The starting design is a 112-residue nanobody set against a patch of helices and loops on glutathione S-transferase D1, from the insect group Endopterygota.

Target sequence: MDFYYIIESAPCRSILMLAQSLGVELNRKILSLKNGEHLTPEFLKINPQHTIPTLVDNGHSIWESRAILIYLAEAYGKDDSLYPKCPKKRAVVNQRLFFDLNLYGCFGDYYYPVARDKQTPVPERLTKLEGQLEFLNTFLDGQTYAANDSLSIADFTLFASVTTFAICDIDLSKYPNIVRWLENLSKTLPGADENQKGCELMKVYFK

Starting design: EVQLVESGGGLVQAGGSLRLSCVASGITIDTSAMAWYRQPPGNERDWVATIDGRRIMYADSVKGRFTVSRDNAKNTLYLQMNSLEPEDTATYYCWDVKYQIWGQGTLVTVSS

In silico complex, binder last:
């Protein structure tokens, strides 16, 4: 199955880590955003929203990284551990997926105007991001994992997001549950080393 | 009717300059990503440049010689082509990303 991505993108790295954990092989296709490859007629036939990550599995195009995480877990998971079939447990995983969407959006609102557009940082946007990090720290209180205290696709997307924040100089030291969770996943998630290399490339992407 | 119309093509000597225009009607270009492509005689259509908001991206073969700009008041996309080479001979097309429409093209011939 074809996977259109860049390694600098946290949502893309969440898919790379999950695919490795599932033993799913991806035909990796780097899609240069800097060269406008996402805006070509050819790519728009695959994804009219022209975003990455984009997955094509036997002619079936899926974008939105969190939808791709769900698809891969359901289609290729050996069991339901990463995306539970139990409605109550599934609802919490879904809750964390949408939480991560907002969390990463808050990071993007703060970071990209500064890094890409060379604007002055807006402190209120950092405060908003920090508020979301406080909630994540609360969700992890007394838990090893972000949802239902079991490893799930929520941990993959949140780990990619939060490791990106760390390399981009967001101070995580005031969130002890997040720090503990990051240390654990950095040692245990398949593909964590590649995720870290992608974070390092993300830090210099706009230079 | 939604339309893109290119103009400004013609015959020019190597080392010369041309400015191409792409006038849009039936759509507003100020919110769209737009691109220039070119089709050399007997060849496939090649990417030249893309504008998306303030970001402008160029193919390596034209970087430093071509400049894209946009005039929202005139609903027009421009391609300023400097230091033209015979290899730049092609029919030039503009393309709108949102509506996925092409112009009819304008021919540029660069003589040696």
């Amino acid at each position: 199955m074809d996977f259109y991505y860049i390694i600098e993108s946290a949502p893309c790295r969440s898919i790379l880590m999950l695919a490795q954990s599932l033993g799913v092989e991806l035909n990796r296709k780097i899609l240069s955003l800097k060269n406008g490859e996402h805006l070509t007629p050819e790519f728009l036939k695959i994804n009219p929203q022209h975003t990455i990550p984009t997955l094509v599995d036997n002619g079936h195009s899926i974008w939105e990284s969190r939808a791709i995480l769900i698809y891969l877990a359901e289609a290729y998971g050996k069991d339901d551990s990463l995306y539970p079939k139990c409605p109550k447990k599934r609802a919490v995983v879904n809750q964390r997926l949408f939480f991560d969407l907002n969390l990463y959006g808050c990071f993007g609102d703060y970071y990209y105007p500064v890094a890409r557009d060379k604007q002055t940082p807006v402190p209120e946007r950092l405060t908003k991001l920090e508020g979301q990090l406080e909630f994540l720290n609360t969700f992890l209180d007394g838990q090893t994992y972000a949802a239902n205290d079991s490893l799930s696709i929520a941990d993959f997307t949140l780990f990619a997001s939060v490791t990106t924040f760390a390399i981009c100089d967001i101070d995580l030291s005031k969130y002890p549950n997040i720090v503990r969770w990051l240390e654990n996943l950095s040692k245990t998630l398949p593909g964590a080393d590649e995720n870290q290399k992608g974070c390092e490339l993300m830090k210099v992407y706009f230079k | 009717e939604v339309q893109l119309v290119e103009s400004g093509g013609g015959l020019v000597q190597a080392g010369g300059s041309l400015r191409l225009s792409c006038v849009a009607s039936g759509i507003t270009i100020d919110t769209s990503a737009m691109a220039w492509y070119r089709q050399p005689p007997g060849n496939e259509r090649d990417w030249v440049a893309t504008i998306d908001g303030r970001r402008i991206m160029y193919a390596d073969s034209v970087k430093g010689r071509f400049t894209v700009s946009r005039d929202n008041a005139k609903n027009t996309l421009y391609l300023q082509m400097n230091s033209l080479e015979p290899e730049d001979t092609a029919t030039y097309y503009c393309w709108d990303v949102k509506y996925q429409i092409w112009g009819q093209g304008t021919l540029v011939t660069v003589s040696s």

Numbering runs sequentially along each chain, without an antibody scheme. The binder sits mainly on three nonpolar target residues: its A33, D52 and V97 meet L39, its W95, V97 and Q100 meet L44, and its W95 and W102 cover P41. Alongside, binder M57 lies against target K34 and N35, and binder W47 against N35. Binder R55 sits near another positive charge, target R116.

All structures and outcomes here are computed, by evaluating predicted interfaces, and none is measured. Each variant is compared with the working design, the best so far, from which it is made.

Bearing T50→Y and R55→K in CDR2, the binder is predicted to bind far less strongly. T50 only grazes target L39, and a tyrosine ring may need more room than is available. Lysine keeps the positive charge that stood near target R116. The variant cannot be placed reliably on the target, so these explanations are inferences.

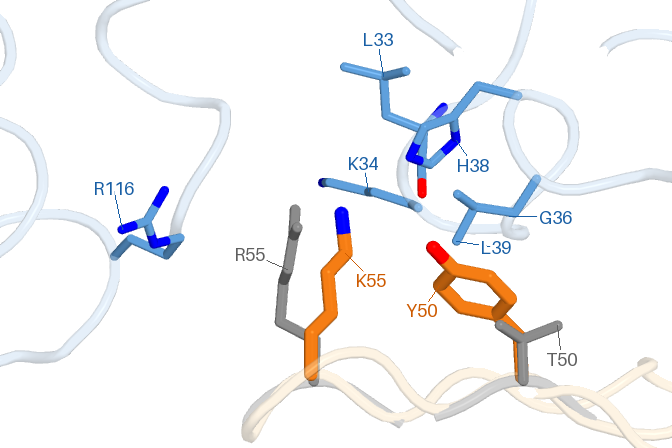
T50→Y and R55→K overlaid on the earlier pose near target L39 and R116, with old side chains gray, new ones orange and target residues blue. The close-ups each come from a single predicted structure, whose polar contacts are dashed; the discussion ignores those that don't recur across predictions.

After T50→S and R55→W, the binder is expected to bind tighter. Serine keeps the light touch on target L39. Tryptophan removes the like-charge pairing with target R116 and lays a broad ring against target L33 and K34. That is a plausible source of the gain, though the two mutations arrive together. Both enter the working design.

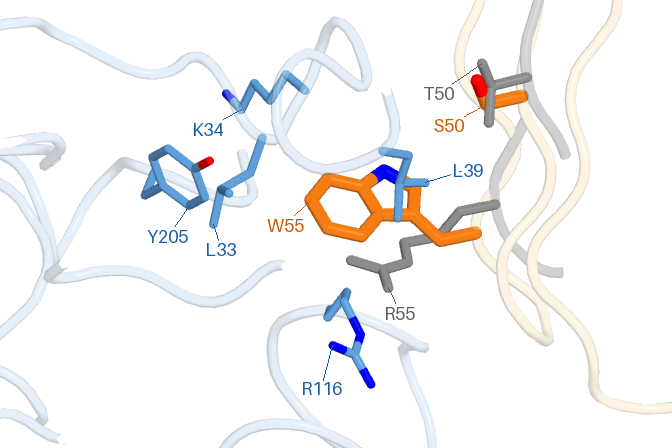
R55→W and T50→S with target L33, K34, L39, R116 and Y205.

After D52→Y and Y58→A in CDR2, the modelled binder holds on more loosely than the working design does. D52 by now only brushes target L39, whereas tyrosine rests on L39 and H50. Position 58 goes from no stable contact to a faint one with target N35. Binder R54 gains target D117, but W55 loses target K34. Added contacts need not improve the overall fit.

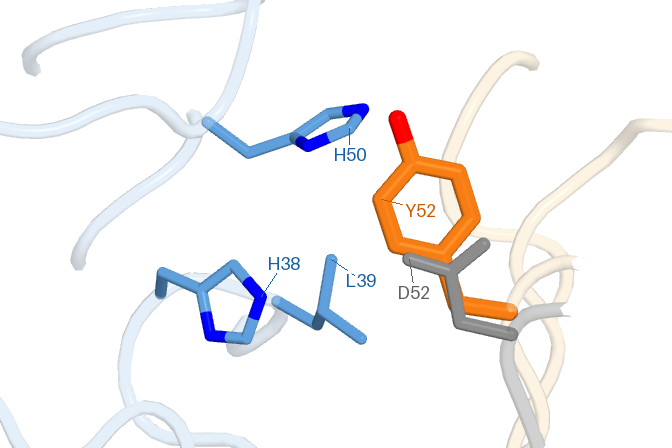
D52→Y with target H38, L39 and H50.

Computed against the working design, S50→R with M57→R is negative for binding. S50 lies at the edge of target L39, and M57 bridges target K34 and L39. No dependable arrangement emerges, but two long, positive side chains probably suit neither a leucine nor a lysine neighbour.

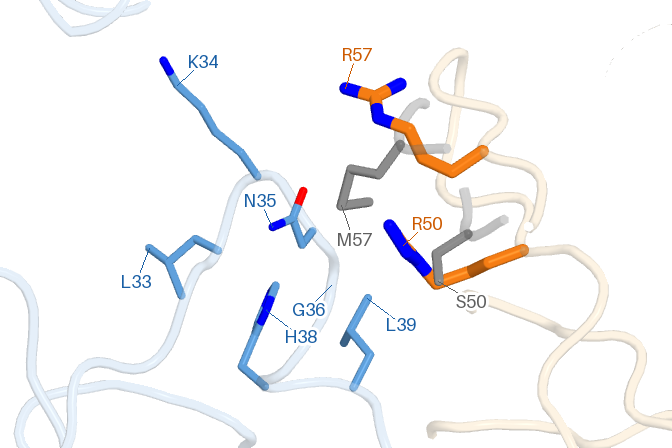
M57→R and S50→R with target K34, N35, H38 and L39.

The variant S50→D, Y58→F and V97→L shows a large loss in predicted affinity. V97, in CDR3, nestles among target L39, L44 and H50, while Y58 has no lasting contact. The new placement is uncertain. Leucine may fit the valine's space poorly, and aspartate may pay to shed water beside L39.

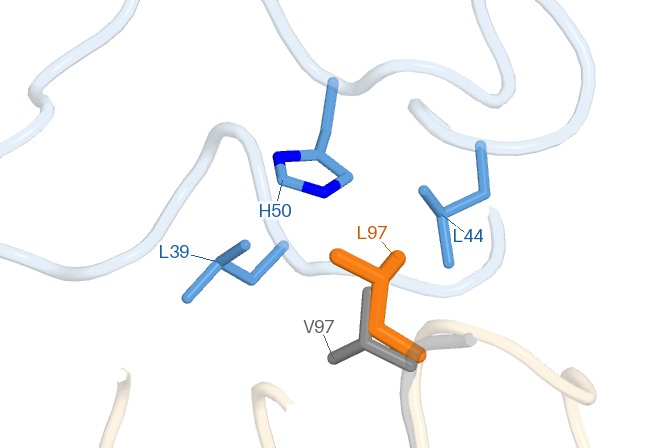
V97→L overlaid on the earlier pose, with target L39, L44 and H50.

Bearing A33→P and W55→R, the binder is predicted to bind with about unchanged strength. Proline, in CDR1, rests on target L39 as alanine does. Arginine gives up the ring's packing on target L33 and K34 and only skims K34. Either proline compensates, or the tryptophan matters less than its contacts suggest. Neither mutation is kept.

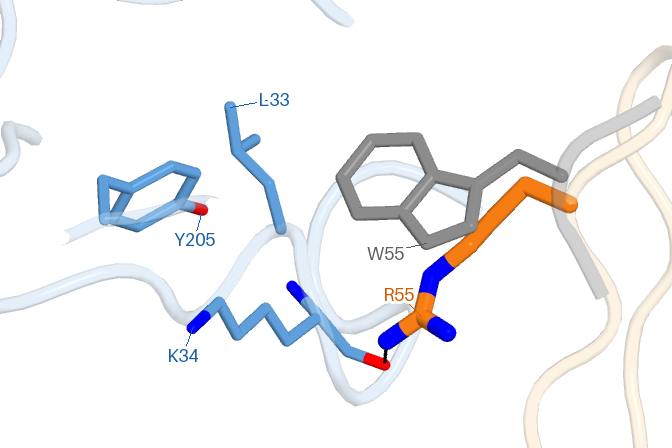
W55→R with target L33, K34 and Y205.

After S50→N, W95→T and V97→T, the binder is expected to bind much more loosely. W95, in CDR3, covers target P41 and L44 and, in the working design, hydrogen-bonds to the L39 backbone. Threonine removes most of that surface, and at 97 it swaps a methyl for a hydroxyl. Lost nonpolar packing is a likely cause, though the new contacts are unresolved.

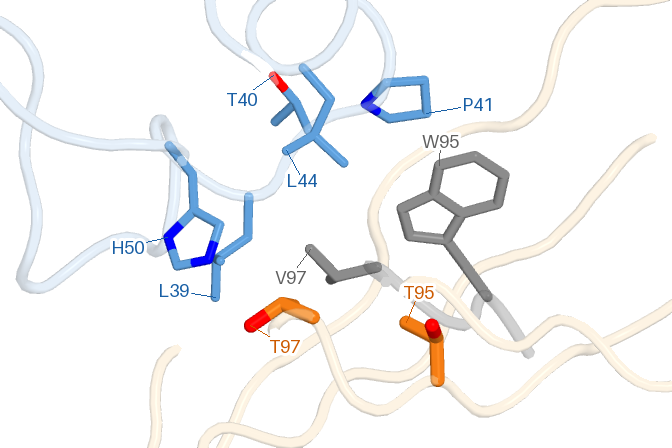
V97→T and W95→T with target L39, T40, P41, L44 and H50.

After Y58→N and Q100→E, the predicted hold is looser than the working design's. Asparagine comes just within reach of target K34 and N35, and glutamate lies on target L44 as glutamine does. Binder W47 and W55 even gain target G36 and R116, respectively. The contacts do not explain the loss, although a charge against leucine may be costly.

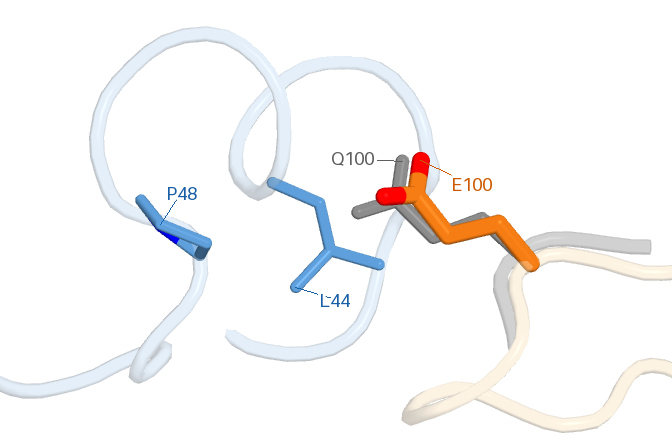
Q100→E with target L44 and P48.

For M57→F with Q100→R, the computed outcome is strongly negative for binding. A rigid ring replaces the flexible methionine on target K34 and L39, and a charge replaces the neutral amide on target L44. Either could disturb the fit, and the model is too uncertain to separate them.

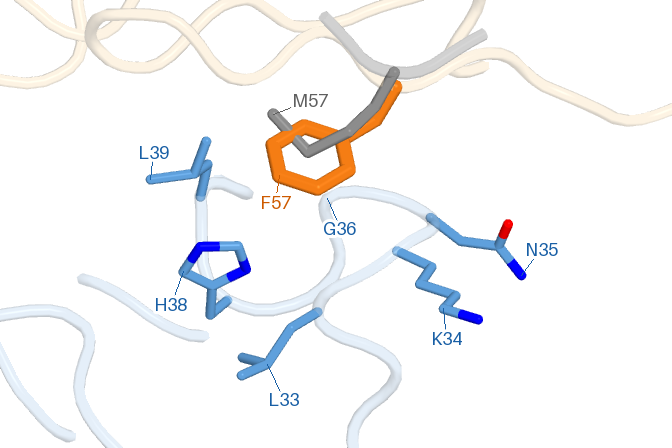
M57→F with target K34, N35, H38 and L39.

The variant A33→S, S50→D and V97→I brings a large loss in modelled affinity. All three original residues border target L39, so a hydroxyl, a charge and extra bulk may together spoil the setting for that leucine. The prediction settles on no clear binding position.

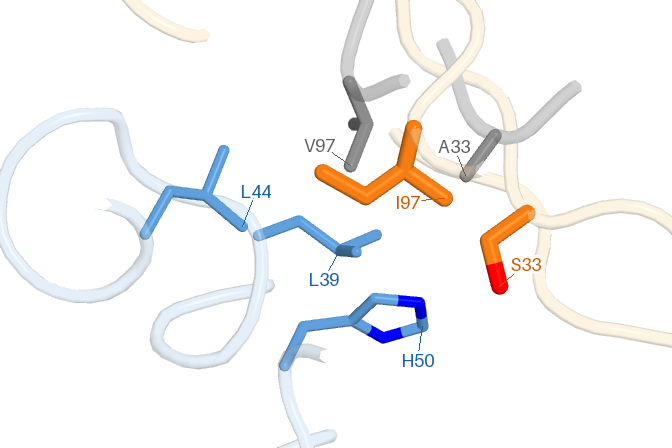
V97→I and A33→S with target L39, L44 and H50.

Bearing D52→N, Y58→F and V97→E, the binder is predicted to bind far less strongly. The first two are modest changes at positions with little or no contact. Glutamate is the main suspect, since it puts a carboxylate where valine meets target L39 and L44, but no reliable structure confirms this.

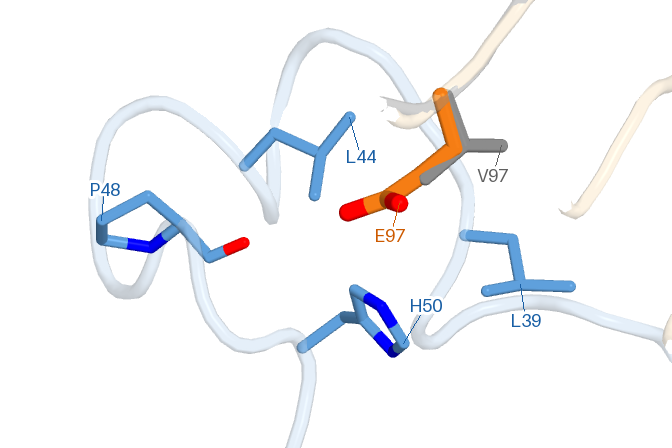
V97→E overlaid on the earlier pose, with target L39, L44, P48 and H50.

After S50→M, D52→N and V97→L, much looser binding is expected. No charged residue is introduced, but positions 50 and 97 both grow beside target L39. Crowding is a reasonable guess, although how this variant would sit remains unclear.

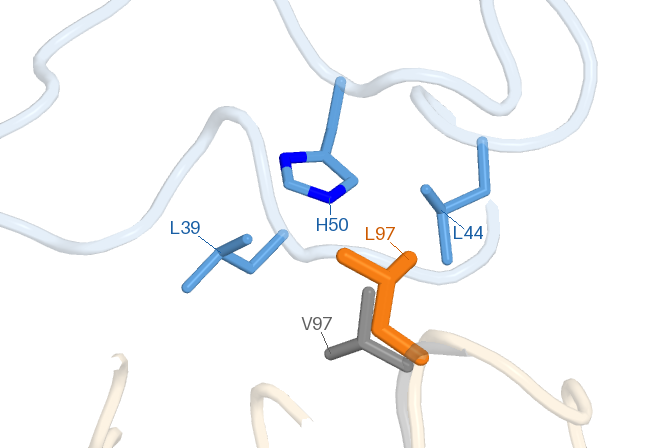
V97→L superimposed on the earlier pose beside target L39, L44 and H50.

After I56→L and W95→F, the modelled binder holds on far more tightly than the working design does. Position 56 makes no consistent target contact before or after. Phenylalanine keeps the packing on target P41 and L44 while giving up the hydrogen bond to the L39 backbone, so that bond appears dispensable. The smaller ring may seat better, or leucine may help shape CDR2; the contacts alone do not explain the gain. Both mutations are carried forward.

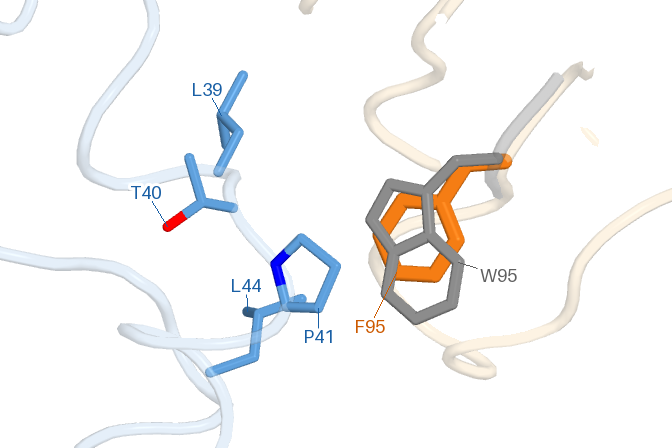
W95→F with target L39, T40, P41 and L44.

Computed against this new working design, A33→Y, S50→D and F95→P are strongly negative for binding. Bulk and charge replace two small residues beside target L39, while proline removes the aromatic cover of target P41 and L44 and constrains the backbone. With no trustworthy placement, any of them could be responsible.

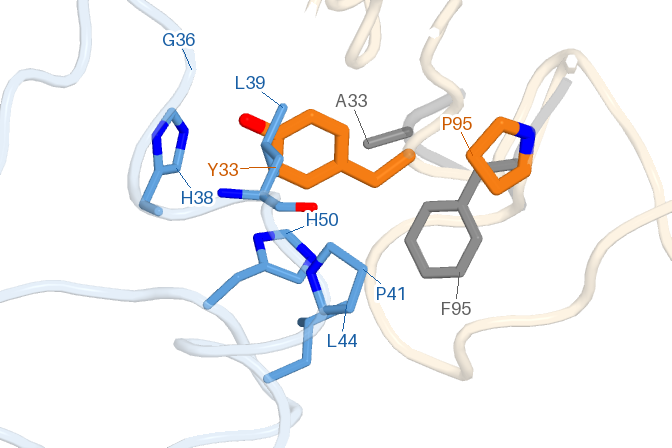
A33→Y and F95→P overlaid on the earlier pose, with target L39, P41 and L44.

The variant S32→D, D52→E and K98→R gives a gain in predicted affinity. In the working design, D52 only grazes target H50. Glutamate, one carbon longer, hydrogen-bonds to target H38 and lies against L39, while binder W55 gains target Y205. Positions 32 and 98 form no persistent contacts, so the added reach is the likeliest explanation, though it is not isolated. All three join the working design.

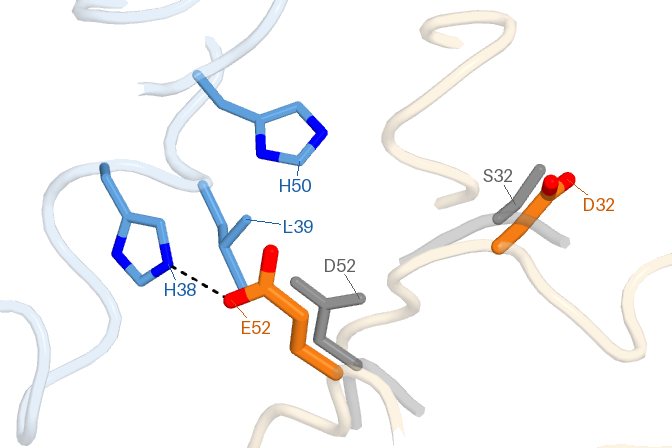
D52→E and S32→D with target H38, L39 and H50.

Bearing R54→G and F95→W, the binder is predicted to bind less strongly. Glycine loses most of the arginine's contact with the negatively charged target D117. Tryptophan restores the backbone hydrogen bond to target L39, and binder W47 gains target G36, but M57 loses L39. This fits a preference for phenylalanine at 95, although losing R54 could also account for it.

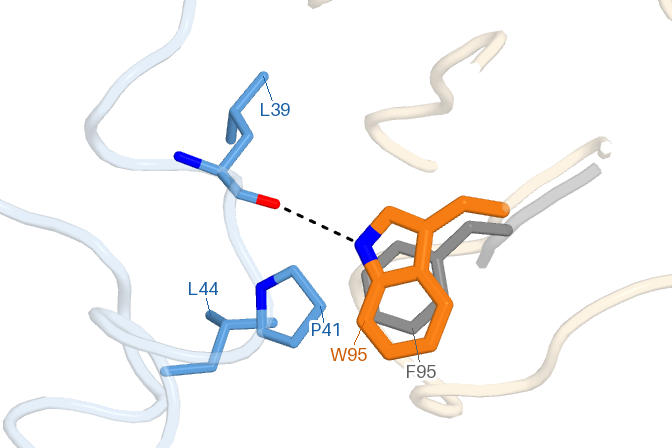
F95→W with target L39, P41 and L44.

After E52→Q and V97→I, the binder is expected to bind more loosely. Glutamine keeps the bond to target H38 and the contact with L39, and isoleucine keeps all of valine's partners. Binder W55, however, loses target Y205. The missing charge or the extra carbon may shift the fit subtly.

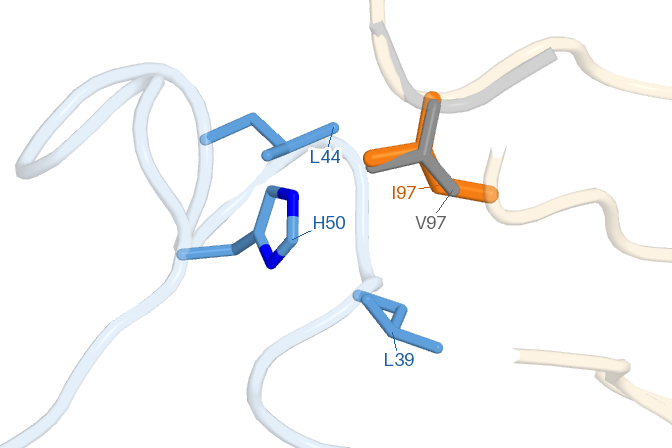
V97→I with target L39, L44 and H50.

The best design overall carries S32→D, T50→S, D52→E, R55→W, I56→L, W95→F and K98→R. It is predicted to bind far better than the start, with a confidently modelled interface.

Final design: EVQLVESGGGLVQAGGSLRLSCVASGITIDTDAMAWYRQPPGNERDWVASIEGRWLMYADSVKGRFTVSRDNAKNTLYLQMNSLEPEDTATYYCFDVRYQIWGQGTLVTVSS

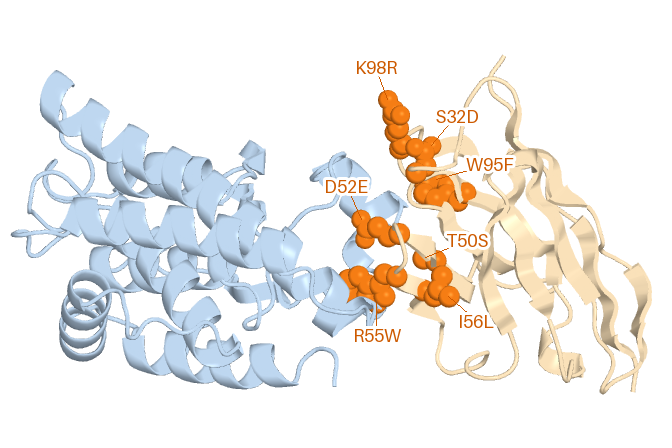
The final complex, with the target pale blue, the binder pale orange and side chains that differ from the start as orange spheres.

The predictions favor a close, largely nonpolar fit around target L39, P41 and L44. On the binder, that means a compact residue at 33, flexible methionine at 57, phenylalanine at 95, valine at 97 and neutral glutamine at 100, flanked by framework W47 and W102. Around this core they favor glutamate at 52 reaching target H38 and arginine at 54 against target D117. Tryptophan at 55 spreads over target L33, K34, R116 and Y205, though its own contribution is uncertain.

They disfavor replacing the small hydroxyl residue at 50 with anything larger or charged, enlarging 97 or making it polar, charging 57 or 100, and removing the aromatic ring at 95. Because every variant combines mutations, these warnings are best supported where they recur, at binder positions 50 and 97.